# Minibinder changes at a bacterial phosphatase domain

A phenylalanine on a short helix is the landmark of this site, amid leucines, prolines and acidic side chains. It belongs to the target, a bacterial phosphotyrosine protein phosphatase I domain-containing protein.

Target sequence: MNLLAEKHPRRVLVICTGNSCRSQMAQGLINHDLHNMWVAESAGVIASGVNPRAIQVLTELGIDITHHTSKTIDAVIDQPFDLVVTVCDYAKQVCPVFPRAEATYHMPFTDPVFATDLPDDLALPAFREVRDQIRQQLIPFLRDHPQNK

Starting binder: DEKKIIFAIRVEQLADFFKKRALTDKRPEALERLGGMAVEILAKLEAGEDEEAEKMMEELKEEVKKLN

Backbone model:
Amino acid sequence: MNLLAEKHPRRVLVICTGNSCRSQMAQGLINHDLHNMWVAESAGVIASGVNPRAIQVLTELGIDITHHTSKTIDAVIDQPFDLVVTVCDYAKQVCPVFPRAEATYHMPFTDPVFATDLPDDLALPAFREVRDQIRQQLIPFLRDHPQNK
Amino acid sequence: DEKKIIFAIRVEQLADFFKKRALTDKRPEALERLGGMAVEILAKLEAGEDEEAEKMMEELKEEVKKLN
Repeated sequence: MNLLAEKHPRRVLVICTGNSCRSQMAQGLINHDLHNMWVAESAGVIASGVNPRAIQVLTELGIDITHHTSKTIDAVIDQPFDLVVTVCDYAKQVCPVFPRAEATYHMPFTDPVFATDLPDDLALPAFREVRDQIRQQLIPFLRDHPQNK
Repeated sequence: DEKKIIFAIRVEQLADFFKKRALTDKRPEALERLGGMAVEILAKLEAGEDEEAEKMMEELKEEVKKLN
């Protein structure tokens, strides 16, 4: 990424419980769909590893997140973020203050992690539905977010 | 403490998923049984029987493999 060419694109942190499914998919979707407006990072209350089903359903869209890492909020607490988005109720409850963030927003999505080890005909639809809800709700929210703050 | 809270949240999601899917899946008795196991795991966590809850979660995982 060339920040000078993009005139300093804004940074968004997406936080979920495990940093395995929702926030990982959100990070991939934001960096793909909004690459010239936002740089996305993700973290969790715990670090559960990047979920293989999340990788699989993003690959279906041509989005590669195989290089993503799963990490806790502590790993990113000192980074400057313009916006923080919590995507589960537990993350909202325990999210620390990010003093350089303009705001912290809450946009909850169902956690598909429970479906990981189910057969494909149960697991993939659950992950696809959450992937698509994130793309349909979070991406337009960020695209339309006021840019001059 | 955070891991126990997260474990309970995920088991609750699993119980709800099995209950709802049993209404439409070709394997309704198997999914209902899995839902019942998930509910019992929650009850054991609420009672502070964490070791028993973890043991039953491993049993649930083995039963899920039988859906394949």

All structures here were predicted, and every outcome rests on scoring their interfaces, with nothing measured. The starting binder, 68 residues in three helices, was the initial running best. It could not be placed reliably on the target, so its contacts were unknown.

## Arg10Gln + Leu14Arg + Asn68His

Two changes fell in helix 1 and one at the C-terminus. The design scored level with the start and was not kept. Gln10 grazed target Asp111 and Val113, Arg14 lay against target Phe114, and His68 brushed target Pro119, all without net benefit.

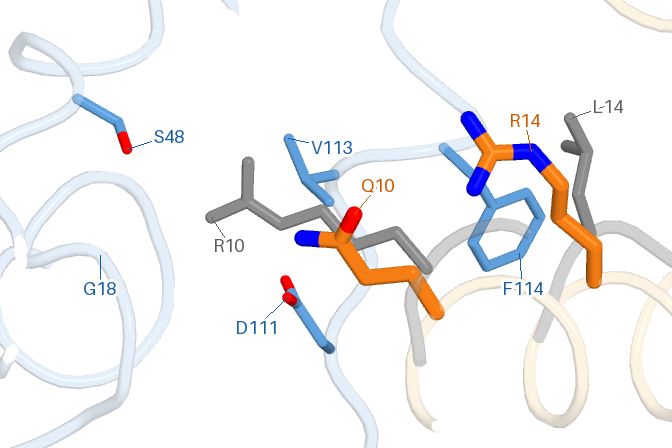
Arg10Gln and Leu14Arg near target Asp111, Val113 and Phe114, with old side chains gray, new ones orange and target residues blue. These views use one predicted model apiece and draw its polar contacts as dashes; only those that persist from model to model count as bonds in the text.

## Val64Tyr + Asn68Ile

A larger aromatic entered helix 3, and the last residue became hydrophobic. This pair underperformed the start in silico. Its placement stayed uncertain, leaving no contacts to explain why.

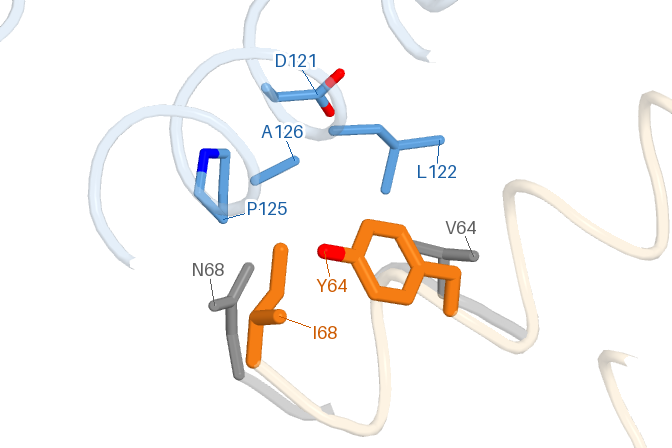
Val64Tyr and Asn68Ile near target Asp121, Leu122, Pro125 and Ala126.

## Ile6Thr + Gln13Arg + Arg27Ile

Helix 1 gained a hydroxyl and a positive charge, while the following loop lost a charge. The design came out behind in the prediction, again without a dependable pose.

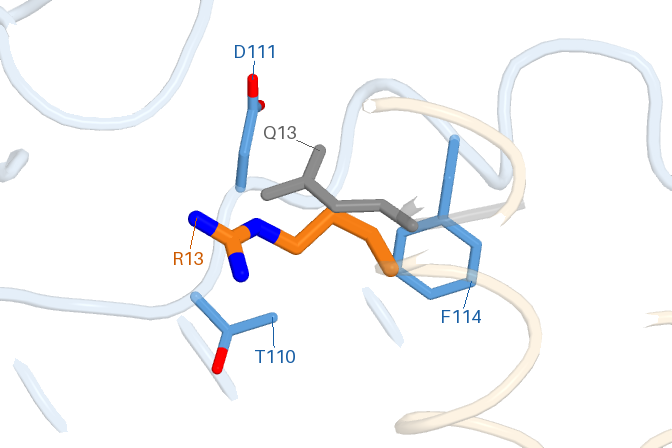
Gln13Arg near target Thr110, Asp111 and Phe114.

## Phe17Lys + Phe18Ile

Neighboring aromatics in helix 1 gave way to a charged and a branched side chain. The result scored below the start. No binding mode emerged, though losing the rings may have cost useful packing surface.

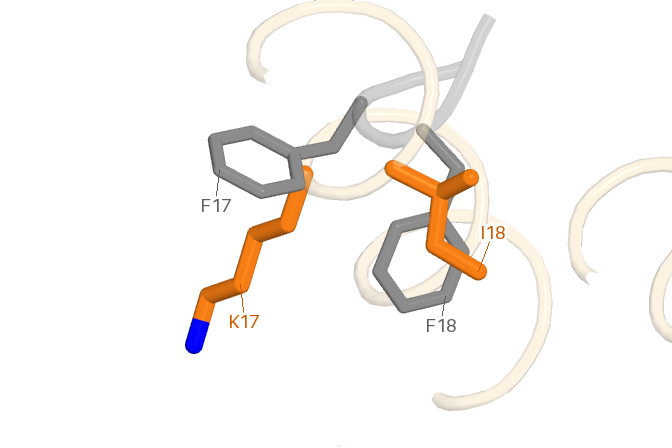
Phe17Lys and Phe18Ile, with no target residue close enough to draw.

## Ile6Gln + Leu14His + Val64Tyr

Two aliphatic residues of helix 1 turned polar, and helix 3 again received tyrosine. The prediction put this design behind the start, with no reliable interface to interpret.

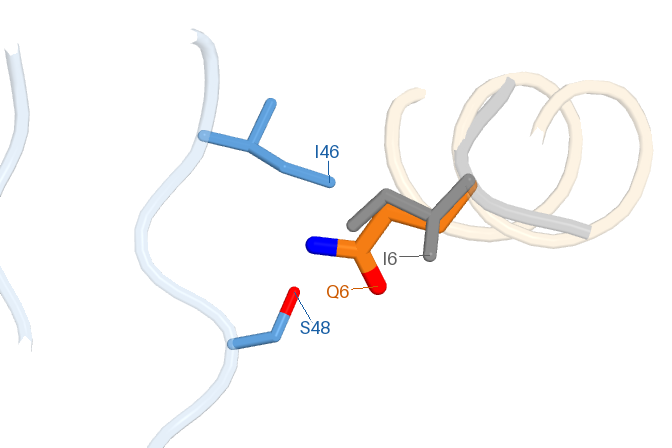
Ile6Gln near target Ile46 and Ser48.

## Leu14His + Phe17Trp + Asn68Gln

Histidine and a larger ring entered helix 1, and the terminal amide lengthened. The design roughly tied with the start and was set aside. Extra aromatic bulk, in this combination, did not settle the pose.

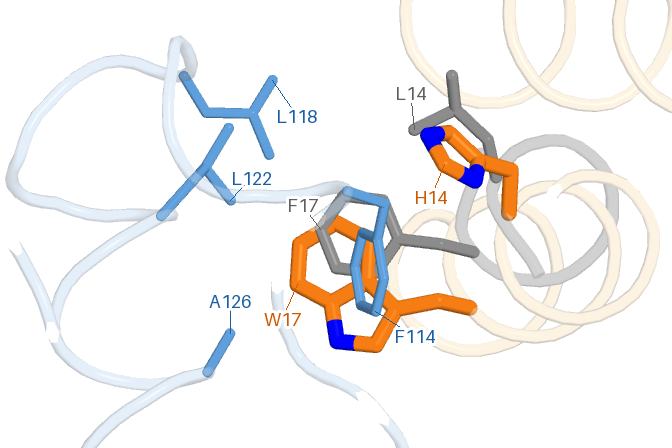
Phe17Trp and Leu14His near target Phe114, Leu118, Leu122 and Ala126.

## Ile6Leu + Arg27Ile

A conservative swap in helix 1 accompanied removal of the loop arginine. In silico, the pair underperformed the start and remained poorly placed. Both designs containing Arg27Ile had fallen behind, though neither isolated it.

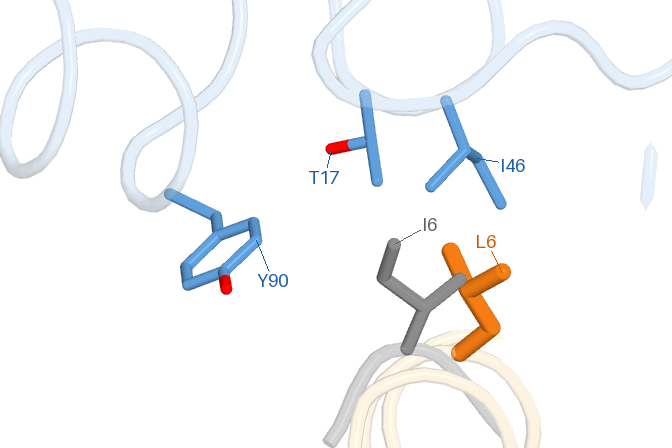
Ile6Leu near target Thr17, Ile46 and Tyr90.

## Glu2Ile + Ile6Thr

Near the start of helix 1, one position became hydrophobic and another polar. The score hardly moved, and the start was retained. Neither new residue held a lasting contact with the target.

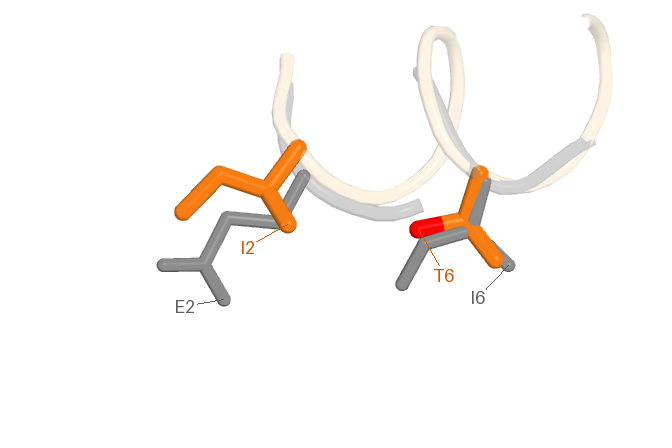
Ile6Thr and Glu2Ile, with no target residue within drawing range.

## Ile5Lys + Phe17Ile

Helix 1 took on a charge and traded a ring for a branched chain. This design scored below the start, with its position unresolved. As with Phe17Lys, a nonaromatic residue at binder position 17 accompanied a decline.

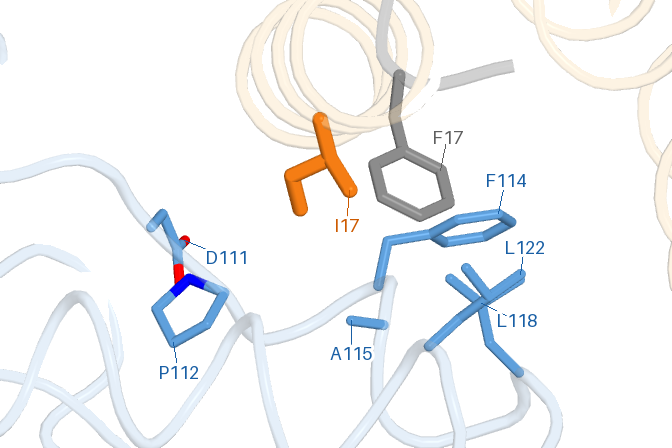
Phe17Ile near target Phe114, Leu118 and Leu122.

## Gln13Asn + Phe17Tyr

One helical turn apart, an amide was shortened and a ring gained a hydroxyl. The design came out far ahead in the prediction and became the running best.

Asn13 rested against target Phe114. Tyr17 nestled among target Phe114, Leu118, Leu122 and Ala126, hydrogen bonding to the backbone of Leu122 and Ala126. Tyrosine probably suited this patch because its ring covers hydrophobic surface while its hydroxyl satisfies backbone groups, which phenylalanine's side chain cannot do. Asn13 may have shared the credit.

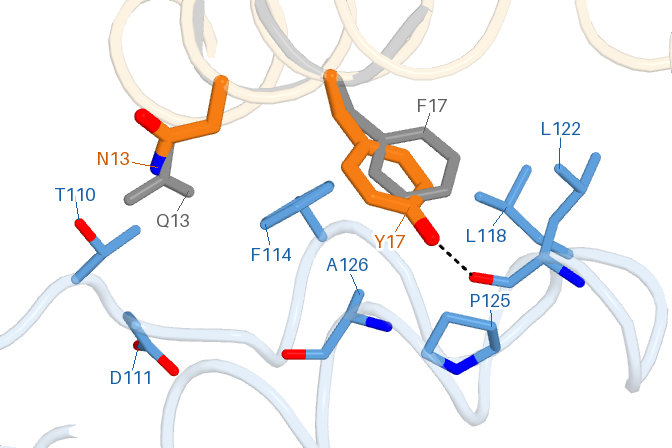
Phe17Tyr and Gln13Asn near target Phe114, Leu118, Leu122 and Ala126.

## Tyr17Lys + Arg21Asp + Arg27Lys

Tyr17 had occupied that patch. Arg21, also in helix 1, had lain on target Leu122 and Pro125 and hydrogen bonded to the backbone of target Asp121, with which Arg27 formed a salt bridge. The design scored far below the running best, and no reliable pose remained. Lysine likely could not replace the ring, and Asp21 may have repelled target Asp121.

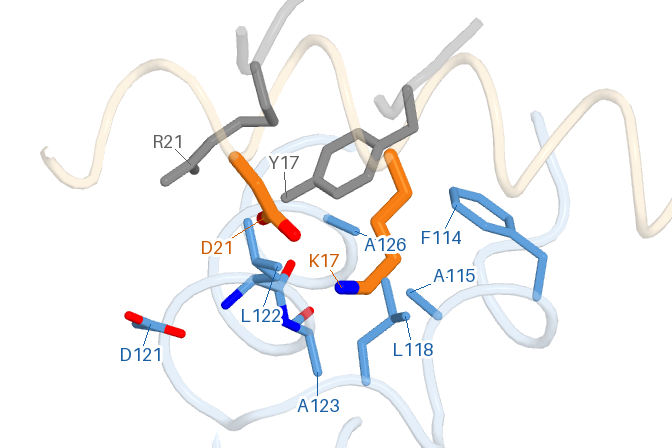
Tyr17Lys and Arg21Asp near target Phe114, Leu118, Asp121 and Leu122.

## Glu32Arg + Arg33Lys + Lys55Arg

These residues of helices 2 and 3 had no persistent target contacts. The prediction was essentially unchanged, so the running best stood. Their replacements also stayed off the interface, which probably explains why even a charge reversal mattered little.

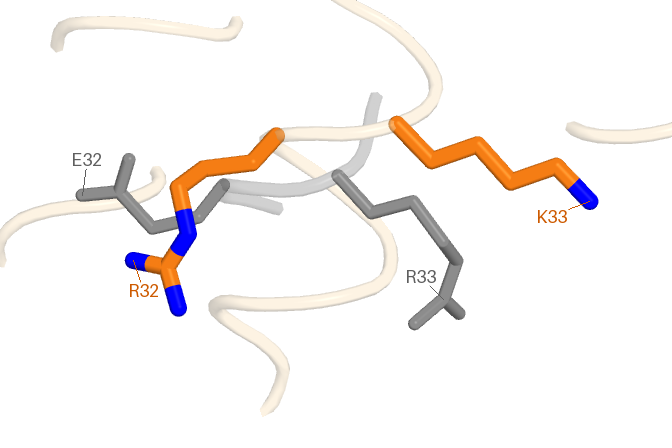
Glu32Arg and Arg33Lys, with no target residue near enough to show.

## Ile5Met + Phe18Leu

In helix 1, Ile5 had made no regular target contact, while Phe18 had leaned on target Leu118. The pair outperformed the running best in silico and was carried forward. Met5 stayed clear of the target, and Leu18 kept the Leu118 contact. Binder Lys61 reached target Asp117, while binder Val64 left target Pro119. The smaller leucine may have let the binder reseat, but the contacts gave no clear cause.

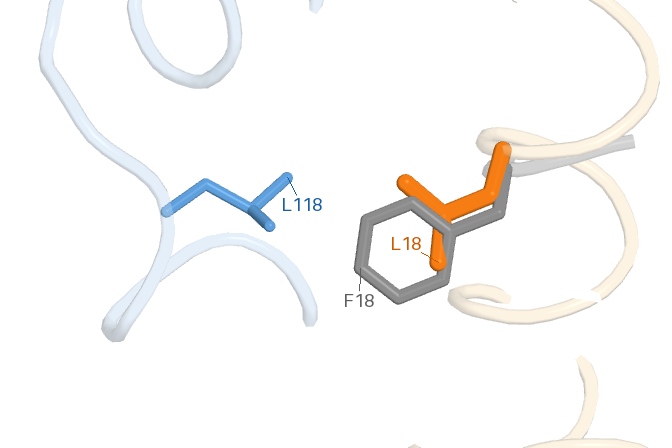
Phe18Leu beside target Leu118.

## Arg10Thr + Arg21Lys + Arg27Leu

Arg10 had touched target Val113, Arg21 had covered target Leu122 and Pro125, and Arg27 had paired with target Asp121. Replacing them put the design far behind in the prediction. Thr10 met target Phe114, Lys21 kept only Leu122, and Leu27 lost the salt bridge. Binder Leu18 and Lys61 also disengaged. The arginines' reach and charge probably suited this acidic surface.

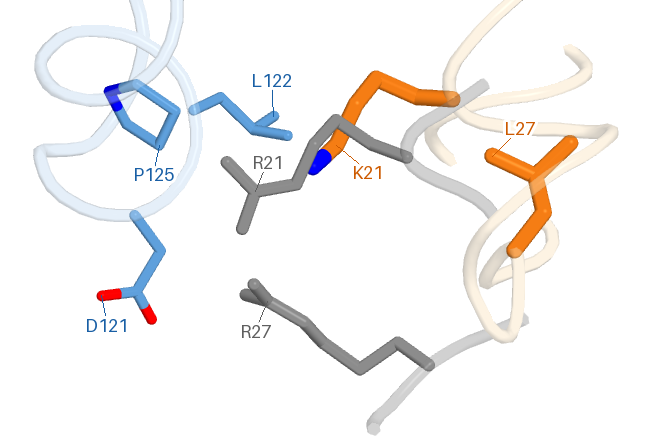
Arg21Lys and Arg27Leu near target Asp121, Leu122 and Pro125.

## Lys20Tyr + Asp25Trp + Arg27Asn

Lys20 in helix 1 had formed a salt bridge with target Glu129. In the loop, Asp25 had skimmed target Leu122 and Arg27 had bridged to Asp121. This design scored below the running best. Trp25 settled against Asp121 and Leu122, but both salt bridges vanished, as did the contacts of binder Leu18 and Lys61. Added packing apparently could not repay those losses.

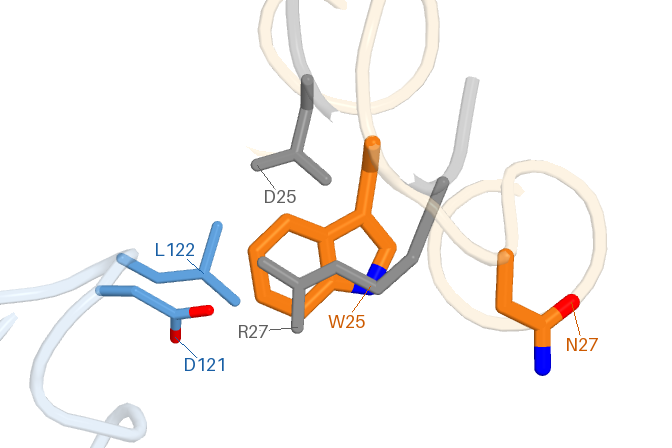
Asp25Trp and Arg27Asn near target Asp121 and Leu122.

## Leu18Met + Val64Leu + Leu67Tyr

Leu18 and, from helix 3, Val64 had both contacted target Leu118, while Leu67 in the tail had just reached target Leu122. The design underperformed by a wide margin in silico. Leu64 kept Leu118 and Tyr67 pressed on Leu122, but Met18 lost contact. Binder Arg27 also parted from target Asp121, and Lys61 from Asp117, suggesting that the bulkier side chains displaced the binder.

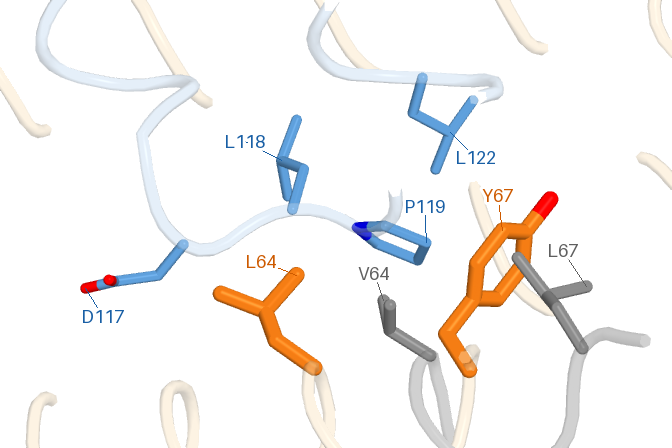
Val64Leu and Leu67Tyr near target Asp117, Leu118, Pro119 and Leu122.

## Tyr17Lys + Asp25Ile + Arg27Phe

Tyr17 had supplied packing and backbone hydrogen bonds, Asp25 a glancing touch on target Leu122, and Arg27 the bridge to Asp121. The design scored far below the running best and could no longer be placed with confidence. Removing both the ring and the charge pair was the likely cause, and a more hydrophobic loop did not compensate.

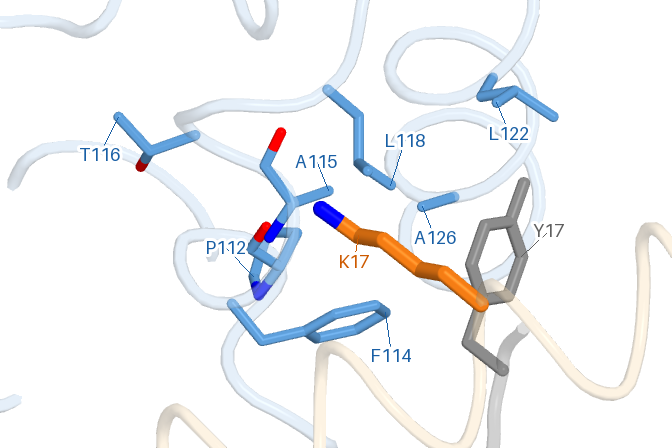
Tyr17Lys near target Phe114, Leu118, Leu122 and Ala126.

## Glu2Leu + Gly35Glu + Met57Tyr

Glu2 had only brushed target Tyr90, while Gly35 in helix 2 and Met57 in helix 3 had no sustained target contact. The design came out ahead in the prediction and became the running best.

Leu2 packed against Tyr90, Tyr57 lay against and hydrogen bonded to target Asp117, and Glu35 stayed off the interface. Binder Met5, Ile6 and Arg10 gained contacts with target Tyr90, Thr17 and Phe114, respectively. In exchange, Tyr17 lost its hydrogen bond to target Ala126, Leu18 left Leu118, and Arg21 left Pro125. The broader footprint probably outweighed these losses, though no change was tested alone.

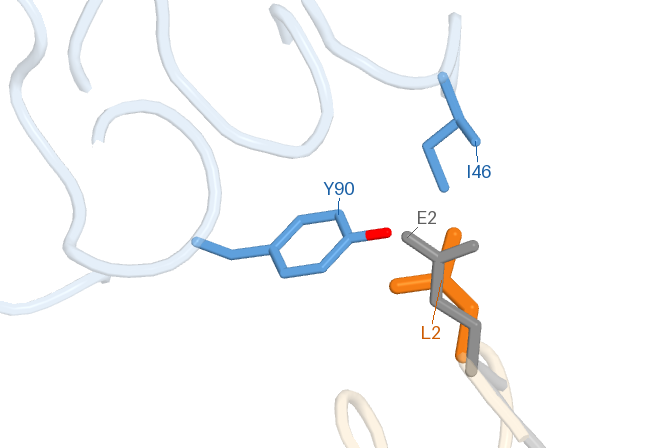
Glu2Leu near target Ile46 and Tyr90.

## What this target wants from a binder

The best design combined Gln13Asn + Phe17Tyr, Ile5Met + Phe18Leu and Glu2Leu + Gly35Glu + Met57Tyr. It scored far above the start, with a confidently predicted interface.

Final binder: DLKKMIFAIRVENLADYLKKRALTDKRPEALERLEGMAVEILAKLEAGEDEEAEKMYEELKEEVKKLN

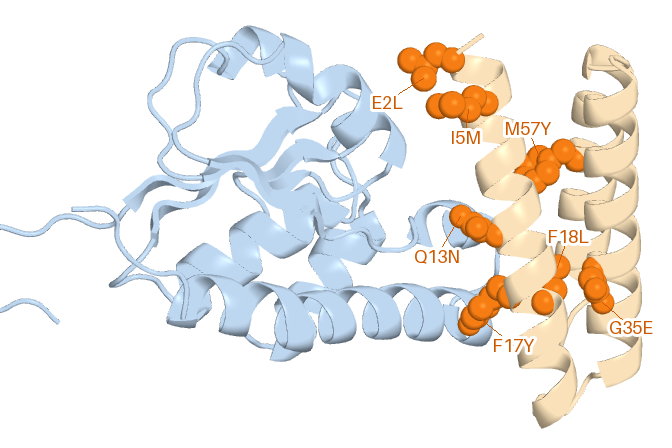
The final complex, with the target pale blue, the binder pale orange and side chains that differ from the start as orange spheres.

The predictions favored a hydrophobic center with polar partners around it. Binder position 17 was best served by tyrosine, covering target Phe114, Leu118, Leu122 and Ala126 and hydrogen bonding to the backbone. Binder Asn13, Leu14, Arg21, Leu31, Val64 and Leu67 packed around the same patch. Aliphatic side chains at binder positions 2, 5 and 6 extended the interface to target Tyr90 and Thr17.

At the acidic rim, the favored design paired binder Arg10 with target Asp117, Lys20 with Glu129, and Arg27 with Asp121, while binder Tyr57 and Lys61 also met Asp117.

Although the changes always came in groups, the predictions argued against a nonaromatic residue at binder position 17, extra bulk at 64 and 67, and giving up the arginines at 21 and 27.